Fitting a minibinder to the loops and short helices of RibD

An exposed protein surface poses a chemical problem: a binder must cover greasy side chains while satisfying the polar groups between them, which water already serves well. This site on Streptomyces RibD, a riboflavin biosynthesis protein, mixed tryptophan and prolines with asparagines, arginine and open backbone. All structures were computed, and each change in binding described here was a prediction, not a measurement.

Target sequence: MKIRARVSMSADGYVTTPSGWPALTADPAFVSGESHGIREFLEGCEAAVMGRTTFEPALTNNRWPWPNLDVFVLGSHRPAGTPDHVVTDSDPARLLERIRAANRGGDVHLVGGARTIQTFHALGALDTLELVIVPLLFGGGTRLTPALDPSAGLTFQRERALPGGSVEIVYSCKGSRPPLPGAPASQR

Starting binder, 66 residues: MKTIFVQEAVATWDALRERGEKTYTIDPSLRLVKVGGVYVAVDLLVLVDAYRFDTAEELKAYLDRR

Computed backbone of the complex, before any changes:
Amino acid sequence: MKIRARVSMSADGYVTTPSGWPALTADPAFVSGESHGIREFLEGCEAAVMGRTTFEPALTNNRWPWPNLDVFVLGSHRPAGTPDHVVTDSDPARLLERIRAANRGGDVHLVGGARTIQTFHALGALDTLELVIVPLLFGGGTRLTPALDPSAGLTFQRERALPGGSVEIVYSCKGSRPPLPGAPASQR
Amino acid sequence: MKTIFVQEAVATWDALRERGEKTYTIDPSLRLVKVGGVYVAVDLLVLVDAYRFDTAEELKAYLDRR
């Protein structure tokens, strides 16, 4: 079982445009449901884990976002109307134990948001960070950091070109690479 | 209701916001603008989808079914 995060970003490191759109929306070659390796990524997953604010919009919608995935939600409370098959927990370590106990050999999509990604990373539970670099410079927007420790090491695993000039890069977060010399003690 | 390209909807939303026109974020997964007599939405809930609604009734029907 691997807990995997997949994030699009600009070549200058922004996960959103300056106006706050996900980076993939700026890619002229993006086609919903087909681009950026999303289908292949999800085919390897049996479960999704996310924060409550990421989950809640699904409760007022006729289209369920995760039809083939077990759903786990981190939050202070279980939202009203949450389906019985959805697991909720306020304790990140306990939720992680529940994810592991339910696992049947497939991977887990760590959907987001940034705070939830940070929480699982701090538990040592984020196994891979998969980046899709769009061939654009945004000059502003939201960074993936400071949600993650900027001194944390990453180990290269693989890369590939995607249609339209984007590049997929996969890093292991379990790498043993030492922190950068002189890195700030904390960036929150 | 008509499906439109995501890039078109995003560009429309950004252009109106840059001009100081009213833009709406209904929830973290749904952004909307009114352009003249039509509405343009980007829905991030399931995938990244974009729509145009020619009337308020079409928009309301979508919001009620979404």

At the outset, the binder's first helix lay against target W21 and T25. The binder loop spanning positions 44 to 48 touched target L24, F30, P57 and P65, among others, and was flanked by binder D43 and D49, both paired with target R63.

The first design, W13Y, was predicted to be beneficial and became the current lead. Tyrosine packed against target W21 from the first helix, as tryptophan had, and binder D14 now packed there too. The smaller ring may have let its neighbor settle closer.

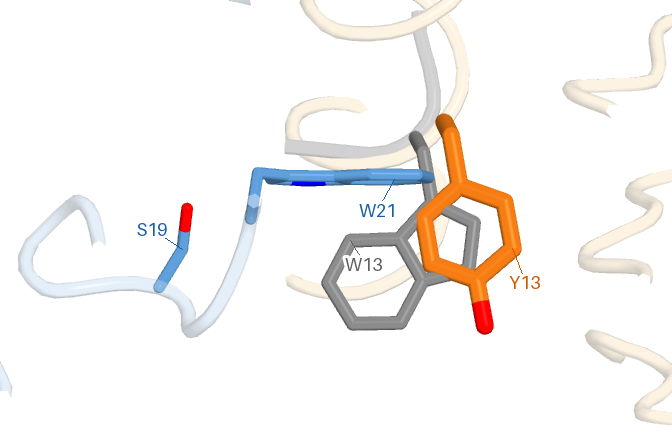
W13Y near target S19 and W21, with the old side chain gray, the new one orange and target residues blue. These views use one predicted model apiece and draw its polar contacts as dashes; the text goes by what most predictions agree on, which may be fewer bonds.

D43V with D49K was far less likely to bind, by the model. Binder position 43, on a strand, lost its salt bridge to target R63, and the lysine at 49 gave up aspartate's hydrogen bond to target S32. Removing acids and adding a positive charge beside an arginine was probably costly, though neither replacement was tested alone.

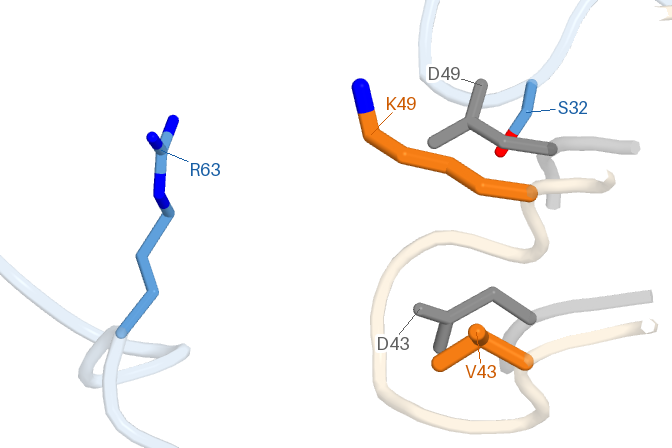
D49K and D43V with target S32 and R63.

The combination of P28S, L47E and D49E outperformed the current lead in silico and was carried forward. In the binder's loops, S28 lost proline's contact with target P57, and E47 only grazed target G33, where leucine had packed. E49 traded the hydrogen bond to target S32 for a salt bridge with R63. Glutamate's longer reach may have helped, but the gain belonged to the set.

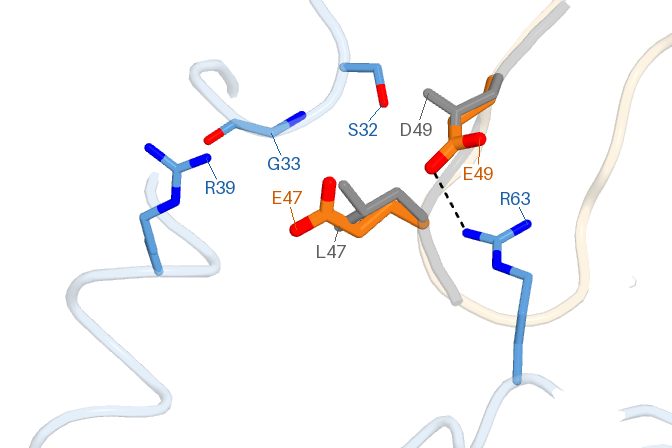
D49E and L47E with target S32, G33, R39 and R63.

V10Y and S29V together were far inferior by the score. The model could not place this binder reliably, so its contacts were unknown. Binder V10 had rested on target W21, whereas S29, on a strand, had only brushed target P57. A large ring at 10 may have crowded the helix against the target.

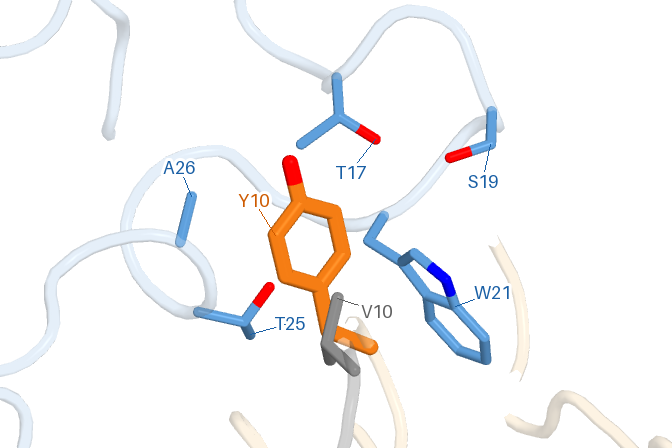
V10Y with target T17, S19, W21, T25 and A26.

Next came F5I, L45A and E47S, which underperformed in silico. Binder position 5 had no lasting contact either way, and 47 stayed at the margin of the interface. The clearest loss was at loop position 45, where leucine had covered target P57, N61 and P65 and alanine scarcely reached them.

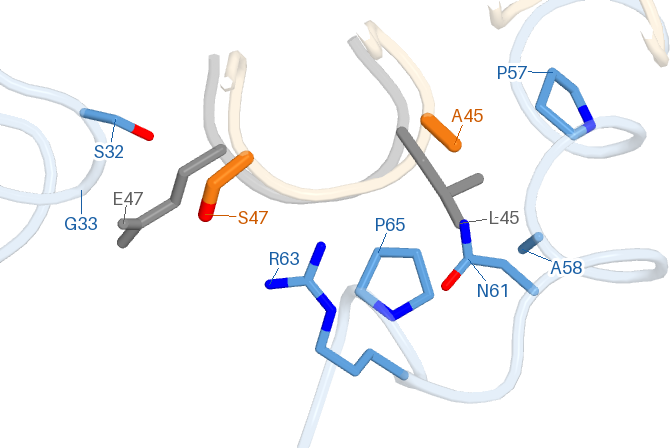
L45A and E47S with target S32, G33, P57, A58, N61, R63 and P65.

Y51F was predicted to be neutral, and the current lead stayed. Neither ring at this strand position made lasting contact with RibD, so the hydroxyl apparently offered the interface little.

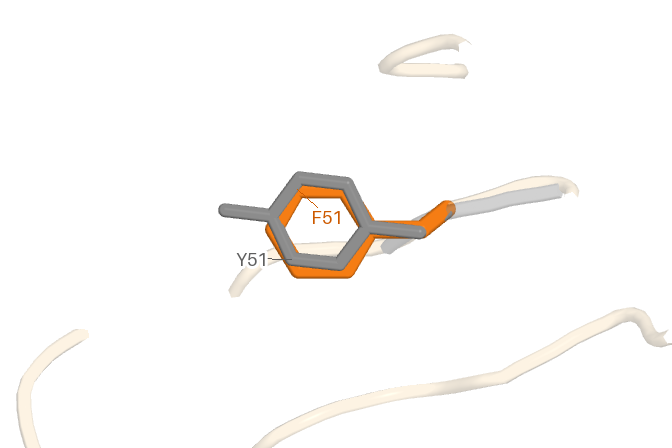
Y51F, with no target residue near enough to draw.

With D27N and V46M, the binder was about as likely to bind, by the model. The amide at binder loop position 27 lost aspartate's hydrogen bonds to target T60 and N61, while methionine preserved valine's packing on target R63 and P65. Either those bonds were worth little or methionine compensated.

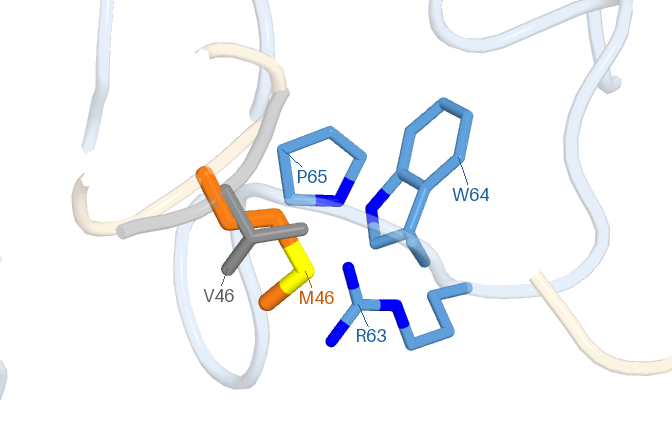
V46M with target R63, W64 and P65.

V10Y, R17Q and V48L were together predicted to be strongly deleterious. No dependable arrangement of the complex emerged. Binder R17 had been peripheral, but V48 had packed against target L24 and F30. Tyrosine at 10 had now appeared in both unplaceable designs, which cast suspicion on it without clearing the larger leucine at 48.

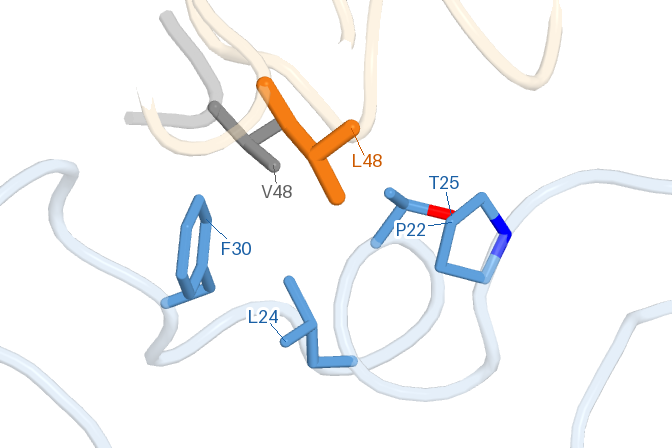
V48L with target P22, L24, T25 and F30.

The design carrying V46D and R65Q fell far below the current lead by the score. Binder Q65, in the second helix, gained a backbone hydrogen bond to target N62. D46 still touched target P65 but no longer packed on R63. An acid near arginine might look attractive, yet this spot probably called for a nonpolar group, since covering a carboxylate strips away its water.

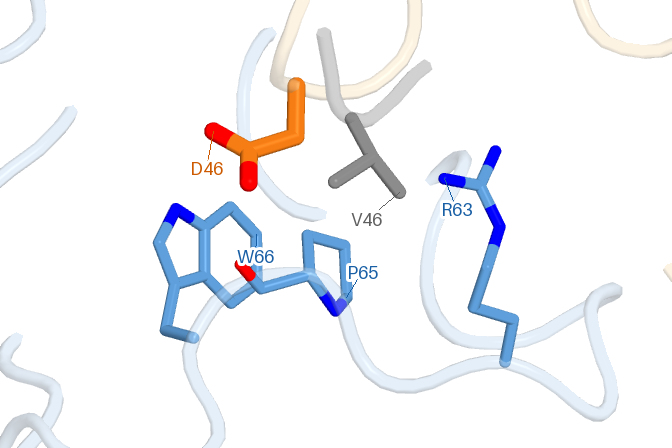
V46D with target R63, P65 and W66.

V48N alone made the binder much less likely to bind, by the model. Valine had packed on target L24 and F30 while its backbone bonded to S32. Asparagine lost all of this and lay against target T25, and binder D43 lost its salt bridge. A polar amide seemed a poor match for the greasy patch, and the disturbance spread along the loop.

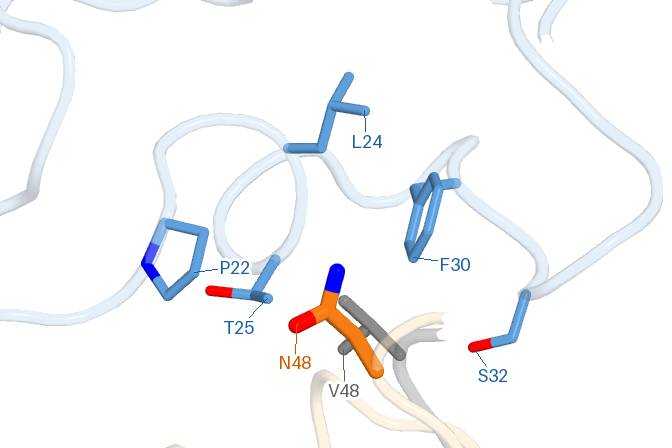
V48N with target P22, L24, T25, F30 and S32.

R17D with L45K underperformed badly in silico. Binder position 17, in the first helix, lost only a faint touch on target S19. At 45, leucine's packing gave way to a positive charge near target R63, and binder D43 and V46 both lost hold of that arginine. Repulsion and lost nonpolar cover were the likeliest causes.

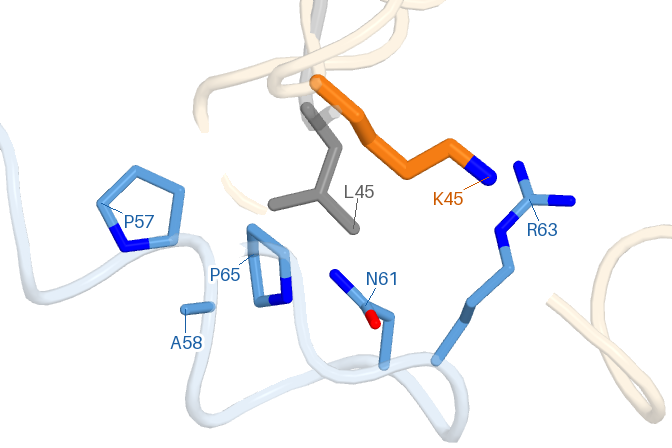
L45K with target P57, A58, N61, R63 and P65.

V46P left the score essentially unchanged and was not kept. Proline packed on target R63 and P65 much as valine and methionine had, supporting a need for nonpolar character more than one exact shape. Binder E49 lost its salt bridge without evident penalty, suggesting that this pairing was dispensable here.

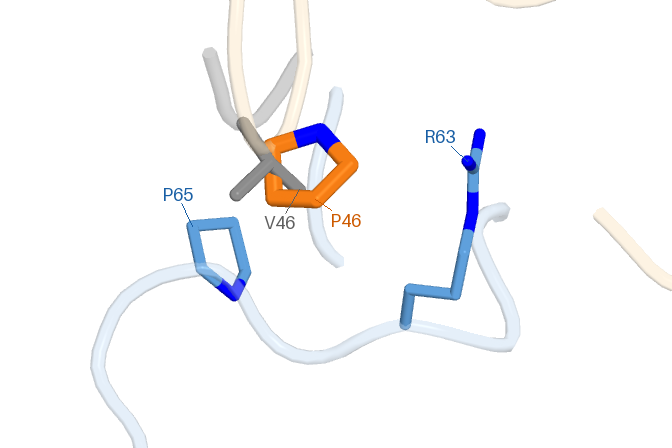
V46P with target R63 and P65.

For Y13E with E49D, the predicted effect was severely deleterious. The model found no convincing placement. Binder Y13 had packed on target W21, and E49 had paired with R63. Because aspartate at 49 had served in earlier designs, exchanging the ring at 13 for a charge was the stronger suspect.

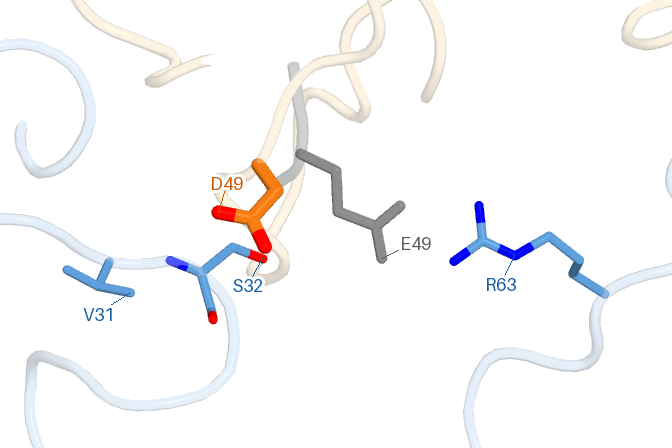
E49D with target V31, S32 and R63, the variant laid onto the earlier design's pose.

R17L and R66M produced a design far inferior by the score. Binder L17 made no lasting contact. The terminal binder arginine had packed on and hydrogen bonded to target N61, with backbone bonds to N62 and R63, whereas methionine only packed on R63. Binder L45 also left target P57 and N61, so R66 may have anchored that side of the interface.

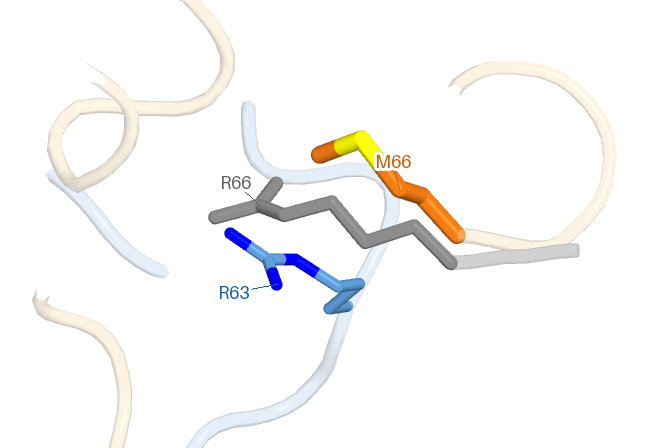
R66M with target R63, the old binder laid onto the new pose.

F5K plus R65I was superior by the score and became the current lead. Binder K5, just before the first helix, gained only a glancing contact with target P28. I65, like the arginine before it, hardly met target N62 and R63. The contacts did not explain the gain.

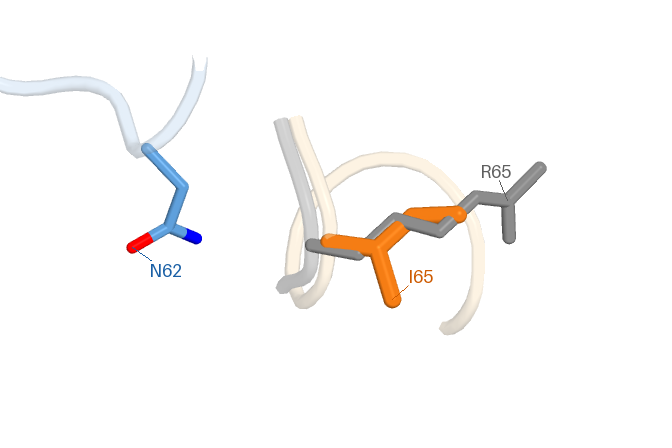
R65I beside target N62.

S29N with L44V was predicted to be deleterious. In the current lead, binder S29 packed on target P57 and L44 on target P22. Asparagine loosened the former contact and the shorter valine lost the latter, so reduced cover of these prolines may have been responsible.

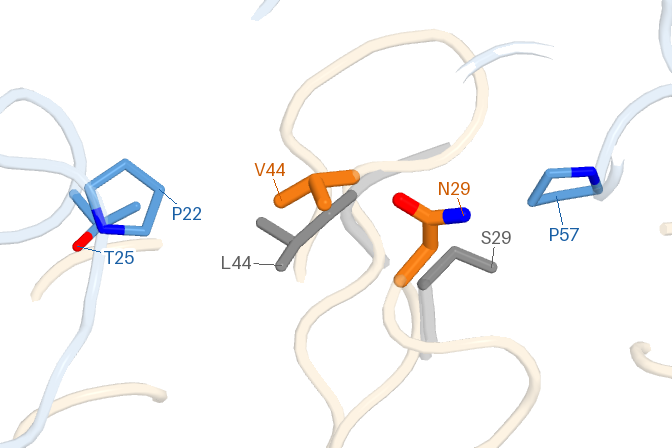
S29N and L44V with target P22, T25 and P57.

R17K, E47F and I65E together performed on a par with the current lead in silico and were not adopted. Binder F47 exchanged glutamate's hydrogen bond to the backbone of target G33 for packing on G33, I38 and R39, while positions 17 and 65 contributed little contact. The added packing brought no net gain in this combination.

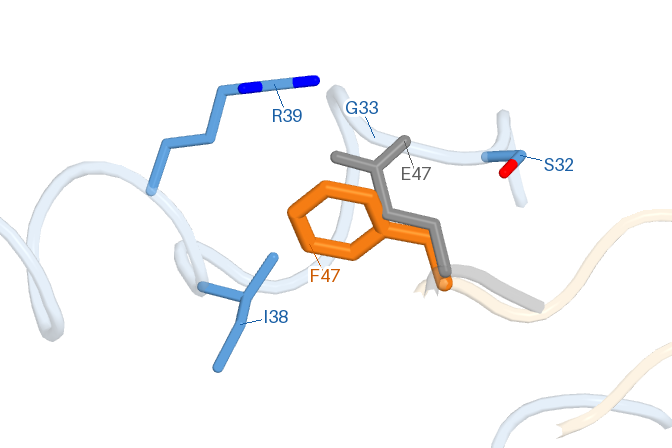
E47F with target S32, G33, I38 and R39.

The best design overall carried F5K, W13Y, P28S, L47E, D49E and R65I. By the model, it was far more likely to bind than the starting design, and its interface was predicted with confidence.

Final binder: MKTIKVQEAVATYDALRERGEKTYTIDSSLRLVKVGGVYVAVDLLVEVEAYRFDTAEELKAYLDIR

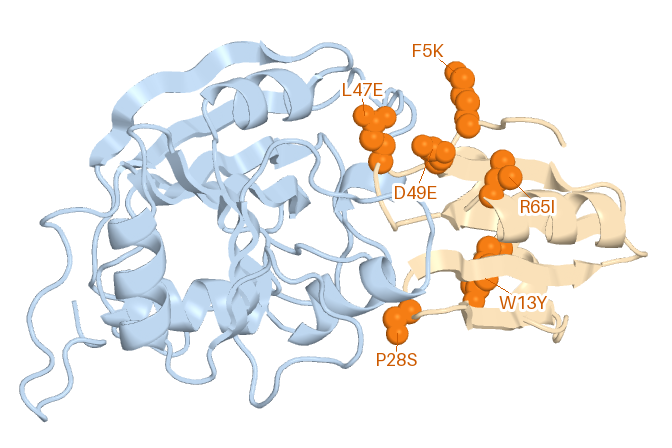
The final complex, with the target pale blue, the binder pale orange and side chains that differ from the start as orange spheres.

The predictions favored nonpolar cover for this target's exposed rings. Target W21 suited a compact valine at binder position 10 and an aromatic at 13, with tyrosine preferred to tryptophan. In the binder loop, the favored pattern was leucine at 44 for target P22, leucine at 45 for P57 and P65, a nonpolar residue at 46, and valine at 48 for L24 and F30. Around that core, the model favored acids at binder 43 and 49 facing target R63, and arginine at 66 beside target N61. Binder positions 47, 51 and 65 appeared more forgiving.

The predictions argued against an amide at binder position 48 and, less directly because replacements came in groups, against bulk at 10, shortening 44 or 45, charge at 13 or 46, and lysine at 45 or 49 near the target's arginine.